# Reading a minibinder's interface with a PhyR sigma2 domain protein

The target is a bacterial PhyR sigma2 domain-containing protein, and the sequence used may be just one of its domains.

Target sequence: MYVTDHRDDLLDAVPNLRRYAFCIVGRQDEGDALVERVLHNILSDGVQLTGSSCSVCLFKAFNTDRSVNTACRNAAKRNSWTVEDGLHGEILSLPVRLRQILILVRTIGFSREATAEIVACPTADIAVCLNGAVDRMLQNARPHQARRRQRQEAVTREPPQNWPEGRVPRYGT

The site is mostly helical, with hydrophobic side chains such as L87, L102, V134 and M137 among polar and charged ones, including R106. The binder is a 74-residue miniprotein.

Starting binder: SFQELFKKILKDVKKAGGKKLSKEELAKILKKYFPKVSDDDIDDAYEDAVKYQDGDDLEPEVAIIMIYIGIILN

Backbone model:
């Protein structure tokens, strides 16, 4: 669809996109800057978006932006959290795909089919990812014994030998 | 911390009803820990938890996580 033919409907989705952006990067100012950047790029004349709705089109454009993807990865790498950021830190520690799917489905309220379209994966993968995200959050909240078993499994995994930097990063804690 | 708060809430849930707790009973416990939470916020989070499992048989732990996500990120 041409963006200029659907401007009002696209702009109606921006408040939810701002909420999504805050949730996936953990900072309001950074999330809003990313939203503003993506809107500036797509509101150019002649821009076309593909999607089942205006909202899906906007969220797809946001999720495919390189600066958005970089910000999501950097948010997961933050080493210090304030006490007020502790609960959000658990969400930010999720792998980006799981974090995105959890927030799209549970916080923003997209259907499984729309979420699959936004993140460019099969619809069947959405339930698996939702379960994985919730399982990880439950694991972090559950008794220390269950968490210790999970850490032991993660520590025994080896990364691929062709790791780009020539080093093997340590997994687990 | 998240773990400490979650454990406190889950302990209260288990004491109040154990395996079966009504939505209203769960809401009373959650308002103890989140006094500013509205009934509408709890309804929305509970509905999201039901959508997660495609049914009404939600474990209390899942319901608490979904309410956390909805309340904390809003």
């Amino acid at each position: 669809m041409y963006v200029t033919d659907h401007r009002d409907d696209l702009l109606d989705a921006v408040p939810n996109l701002r909420r999504y952006a805050f949730c996936i990067v953990g900072r309001q100012d950074e999330g809003d800057a990313l939203v503003e950047r993506v809107l500036h790029n797509i509101l150019s004349d002649g821009v076309q978006l593909t999607g089942s709705s205006c909202s899906v089109c906007l969220f797809k454009a946001f999720n495919t932006d390189r600066s958005v993807n970089t910000a999501c990865r950097n948010a997961a790498k933050r080493n210090s959290w304030t006490v007020e950021d502790g609960l959000h830190g658990e969400i930010l520690s999720l792998p980006v795909r799981l974090r995105q799917i959890l927030i799209l489905v549970r916080t923003i309220g997209f259907s499984r089919e729309a979420t699959a379209e936004i993140v460019a994966c099969p619809t069947a993968d959405i339930a698996v990812c939702l379960n994985g995200a919730v399982d990880r959050m439950l694991q972090n909240a559950r008794p220390h014994q269950a968490r210790r078993r999970q850490r032991q499994e993660a520590v025994t995994r080896e990364p691929p030998q062709n790791w780009p930097e020539g080093r093997v990063p340590r997994y687990g804690t | 911390s998240f773990q400490e708060l979650f454990k406190k809430i889950l302990k209260d849930v288990k004491k109040a009803g154990g395996k079966k707790l009504s939505k209203e009973e769960l809401a009373k416990i959650l308002k103890k820990y989140f006094p500013k939470v509205s009934d509408d916020d709890i309804d929305d989070a509970y509905e999201d938890a039901v959508k997660y499992q495609d049914g009404d048989d939600l474990e209390p732990e899942v319901a608490i996580i979904m309410i956390y996500i909805g309340i904390i990120l809003n």

All structures and binding outcomes here come from a model, and none from measurement. Each design makes substitutions in the running best and is compared with it.

## Helix 1

Design 1 combines Q3Y and F6L in the binder's first helix and is predicted to be damaging. Originally, Q3 hydrogen-bonds to the backbone of target N140 and F6 rests against target A141. The variant cannot be placed reliably, so its contacts are unknown, and either substitution could be responsible.

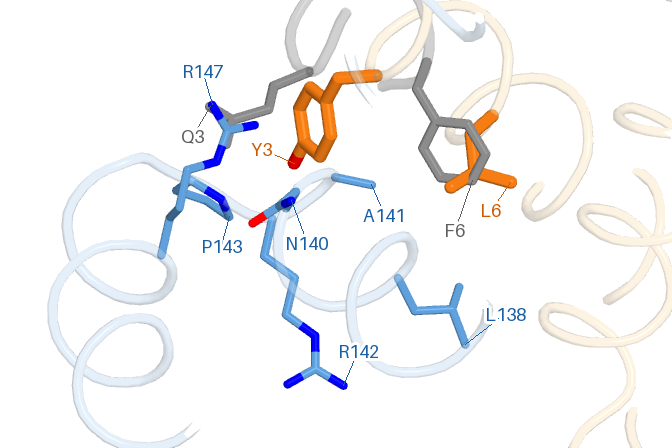
Q3Y and F6L near target N140, A141 and R142, with old side chains gray, new ones orange and target residues blue. Each close-up shows one of several predicted models, with close polar atoms joined by dashes; the text follows the consensus of the predictions, so the two can differ.

Design 2, K7Y in the same helix, is predicted to be tolerated, with little change. K7 has no stable partner, and the tyrosine only grazes target P143, probably burying too little surface to matter. The starting binder remains the running best.

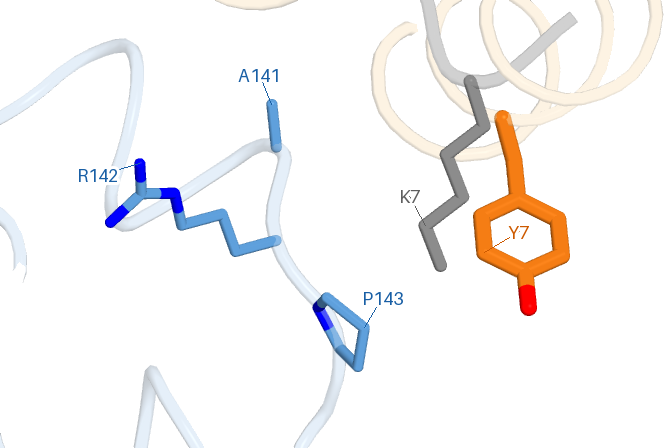
K7Y beside target A141, R142 and P143.

## Helices 3 and 4 and the loops

Y52F in helix 3 and E61Q in helix 4 make design 3, which is expected to hurt. Binder Y52 lies against target N131 and V134, while binder E61 forms a salt bridge with target R142. The substitutions remove a hydroxyl and a negative charge. Either loss might matter, but the model finds no dependable placement.

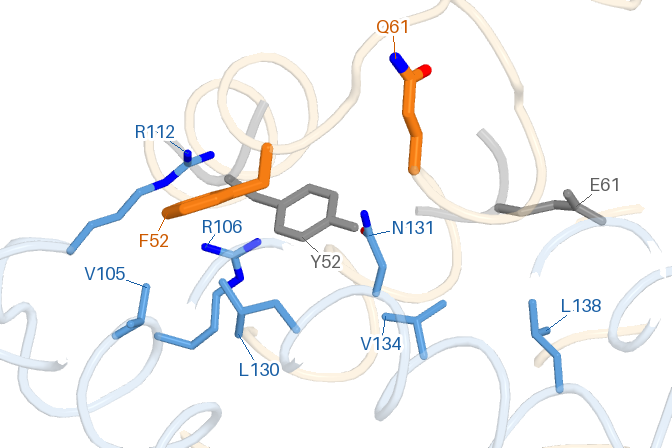
Y52F and E61Q with target residues including N131, V134 and L138.

Design 4 carries two loop substitutions, E59A and I72T, and is predicted to weaken binding. Binder E59 has no lasting contact, whereas I72 touches target L87. A smaller, polar threonine may suit that leucine poorly, though the new pose is uncertain and neither change is tested alone.

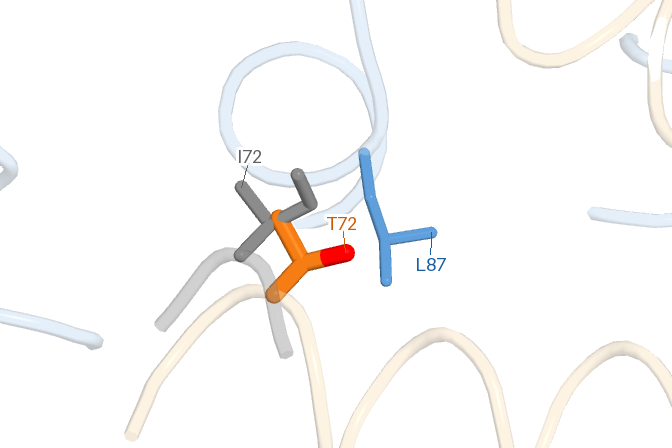
I72T next to target L87.

## Position 3 and the neighbors of target V134

Q3T, alone in helix 1 in design 5, is predicted to be damaging. The binder's placement is again doubtful. Threonine is polar but shorter than glutamine, so it may not reach the target backbone at N140. Its branching near the main chain also suits helices less well.

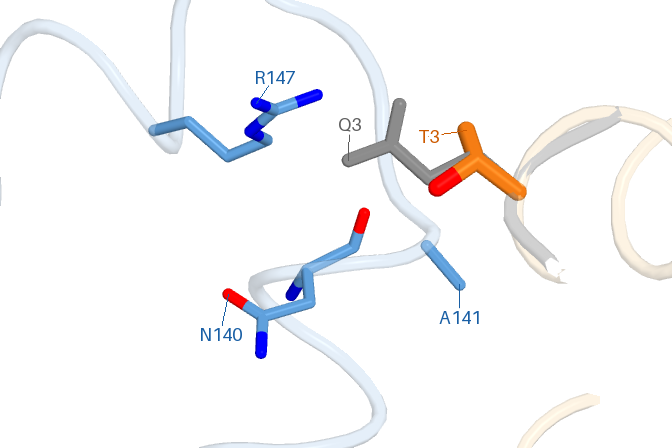
Q3T near target N140, A141 and R147, with the variant laid onto the earlier design's pose.

In design 6, the helix 4 substitution I65V is expected to help. Both residues nestle against target M137 and L138, and binder Q3 loses its hydrogen bond to N140. These contacts do not explain the gain, although one fewer carbon might ease the fit. This becomes the running best.

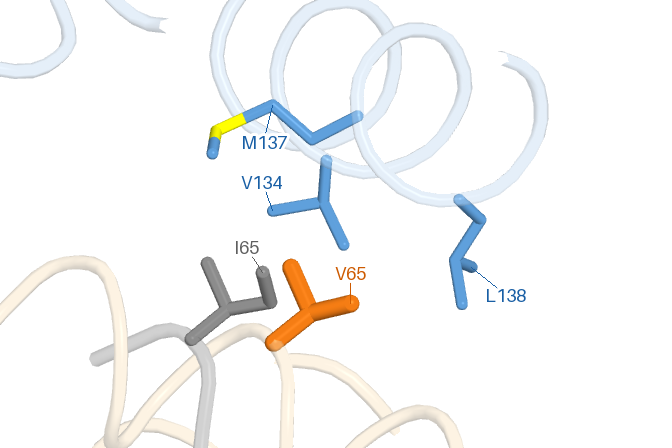
I65V beside target V134, M137 and L138.

Design 7 makes Y52V in helix 3, and the predicted damage is large. In the running best, Y52 covers target N131 and V134 and hydrogen-bonds to D135. Valine has neither the ring nor the hydroxyl for this mixed surface, a plausible reason why no trustworthy pose emerges.

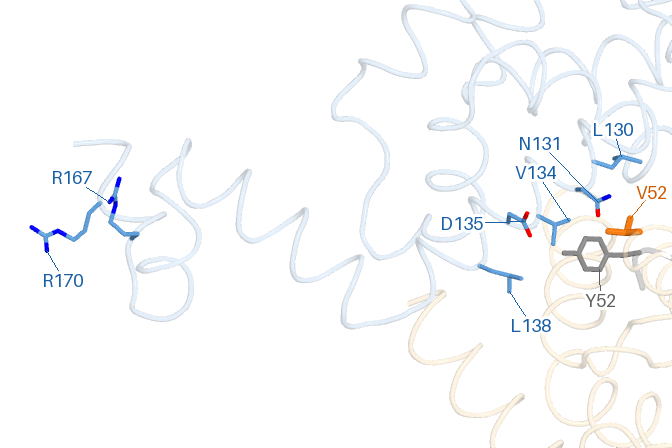
Y52V with target residues including N131, V134 and D135.

M66L in helix 4, design 8, is expected to hurt badly. M66 leans on target V134, while the leucine variant has no clear placement. A branched side chain may fit less easily than flexible methionine in this particular arrangement. Design 6 remains the running best.

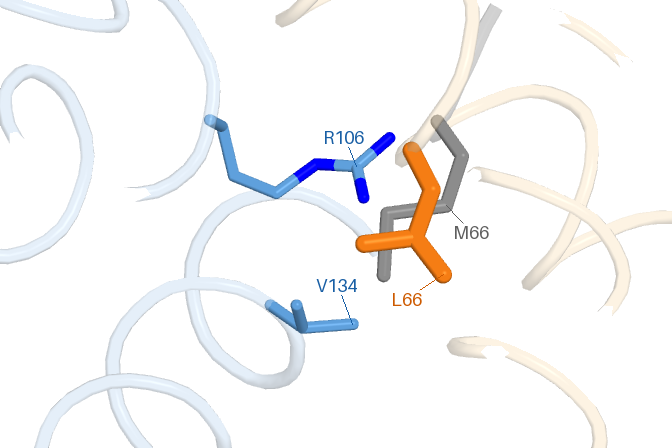
M66L near target R106 and V134.

## Helix 1, helix 4 and the C-terminal tail

Design 9 pairs K7Q in helix 1 with I69V in helix 4 and is predicted to strengthen binding greatly. Unlike the lysine, Q7 hydrogen-bonds to the backbone of target A141. V69 keeps isoleucine's contacts with target L102 and M137, adds I91 and R106, and forms a backbone hydrogen bond to T107.

The binder also shifts: its F2 reaches target L87, F6 reaches L138 and D48 forms a salt bridge with R112, while L73 leaves I91. A smaller residue may let helix 4 settle closer, but the credit belongs to the pair. Both are carried forward.

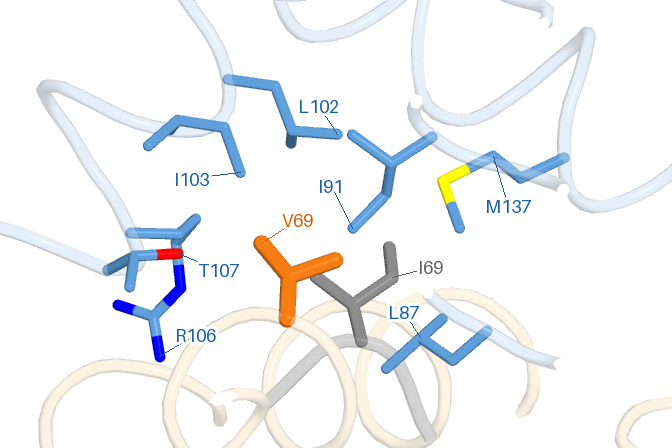
I69V among target I91, L102, R106, T107 and M137.

Design 10, with M66L in helix 4 and L73F in the tail, is predicted to be very damaging. L66 keeps methionine's contacts with target R106 but loses V134. Binder L73 lies against target R19, F22, C23 and T107, and the larger F73 extends to H88, I91 and I103. Meanwhile, binder V69 loses target I91, and I72 loses H88 and T107. The ring may crowd out its neighbors, though its effect is not isolated.

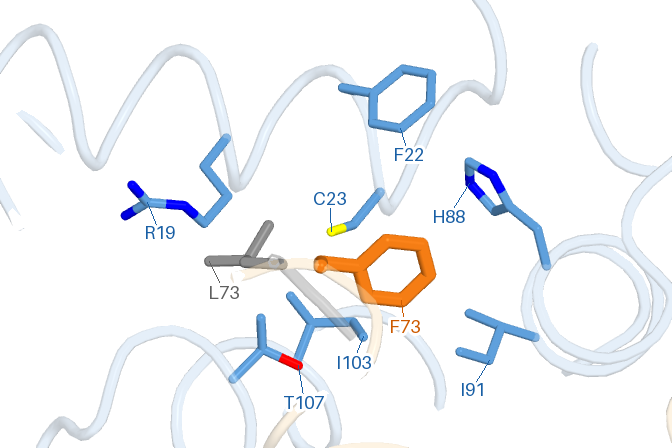
L73F among target F22, C23, H88 and I91, with the old binder laid onto the new pose.

## The periphery and target L87

D54G in a loop and Y68M in helix 4, together in design 11, are predicted to be advantageous. Position 54 has no stable target contact either way, and M68 gives up tyrosine's contact with target L87. The binder moves, bringing its L5 to L87 and its L73 to I91 and L102, while the F6–L138, V62–V134 and D48–R112 binder–target contacts disappear. Removing the ring may permit this reseating, but glycine could also relax the loop. This is the new running best.

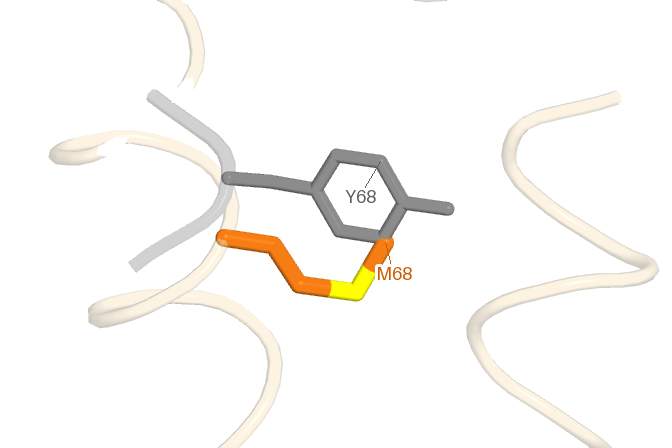
Y68M, with the old binder laid onto the new pose and no target residue close enough to draw.

Design 12 places L5N and Q7L in helix 1 and is expected to weaken binding sharply. Asparagine replaces a hydrophobic partner for target L87, and leucine's side chain cannot repeat Q7's hydrogen bond to target A141. Both look like chemical mismatches, though the variant's pose is unresolved.

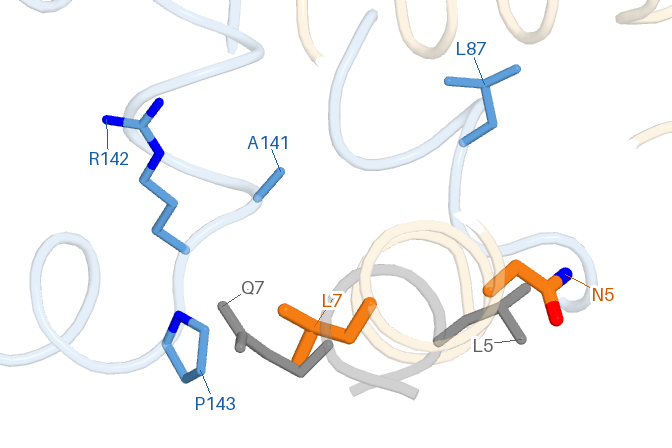
Q7L and L5N with target L87, A141, R142 and P143.

## Around target R106 and R112

Design 13 joins D48E in helix 3 to M66L in helix 4, and the pair is expected to help. D48 forms a salt bridge with target R106, whereas the longer E48 pairs with R112. L66 retains target V134 and adds side-chain contact and a backbone hydrogen bond with R106. As the binder shifts, F2 gains target D85 and G86 and F6 regains L138, while L5 leaves L87, Y52 draws back from D135 and L73 leaves I91.

M66L fared poorly in designs 8 and 10, so its value appears to depend on its surroundings, perhaps including E48. Both substitutions enter the running best.

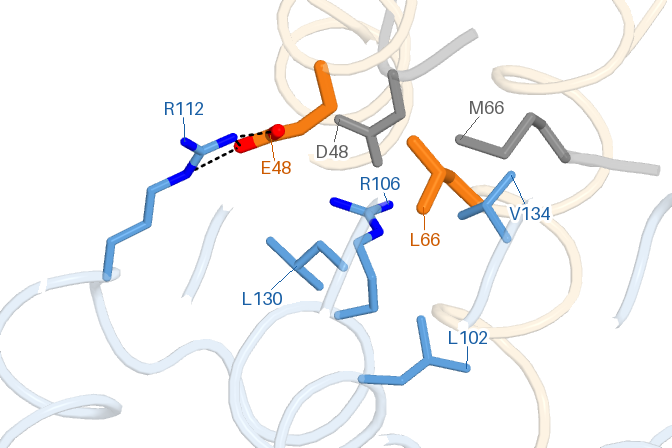
M66L and D48E near target R106, R112 and V134.

The loop substitution L58V, design 14, is predicted to be advantageous. Neither residue holds a target contact, so the effect is presumably indirect. Binder E48 and K51 settle against target R106 and R112 respectively, while F6 loses L138 and Q53 loses N131 and D135. The exchange does not clearly explain the gain. V58 is kept.

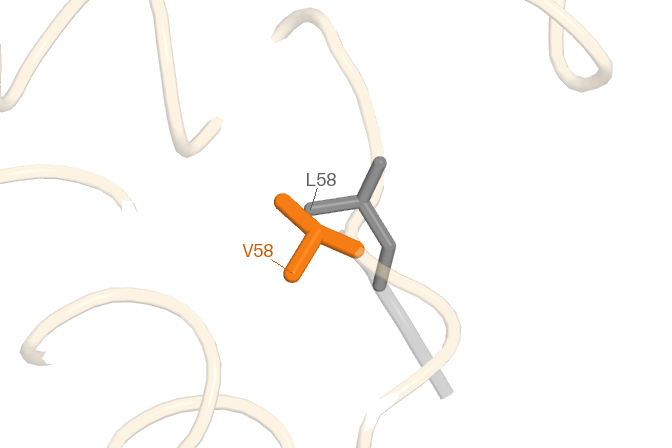
L58V, with no target residue close enough to draw.

With V69M in helix 4, design 15 is predicted to weaken binding. Methionine keeps target L102 but trades I91, R106 and the T107 hydrogen bond for V134 and M137. The displaced binder gains contacts through Y52, E61 and L73, yet loses its E48 and K51 contacts with target R112 and L66's hydrogen bond to R106. The longer side chain probably pushes helix 4 out of its seat.

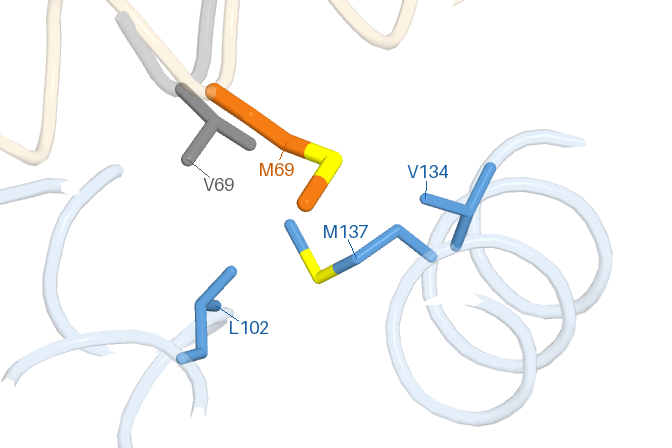
V69M beside target L102, V134 and M137, with the old binder laid onto the new pose.

## What the target wants from a binder

Design 14 is the best overall, with a confidently modelled interface and far better predicted binding than the start. It carries K7Q, D48E, D54G, L58V, I65V, M66L, Y68M and I69V.

Final binder: SFQELFQKILKDVKKAGGKKLSKEELAKILKKYFPKVSDDDIDDAYEEAVKYQGGDDVEPEVAIVLIMVGIILN

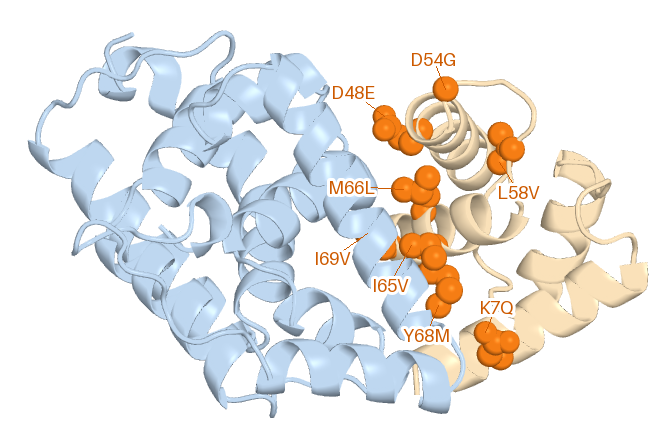
The final complex, with the target pale blue, the binder pale orange and side chains that differ from the start as orange spheres.

The predictions favor compact hydrophobic side chains on binder helix 4: valine at 65 against target M137 and L138, and valine at 69 against I91, L102 and R106. In the tail, I72 covers target L87 and H88, and L73 meets F22 and C23. In helix 1, the rings of F2 and F6 lie against target A141, while glutamines at 3 and 7 reach the backbone of R142 and A141. Helix 3 supplies glutamate at 48 for target R112 and tyrosine at 52 for the mixed surface of N131, V134 and D135.

The predictions argue against threonine at binder position 3, valine at 52 and methionine at 69. Evidence against a polar residue at 5 or 72, leucine at 7 or a ring at 73 is less direct, since each came with another change. Leucine at 66 is favored only in the later design alongside E48, so it should not be transplanted alone.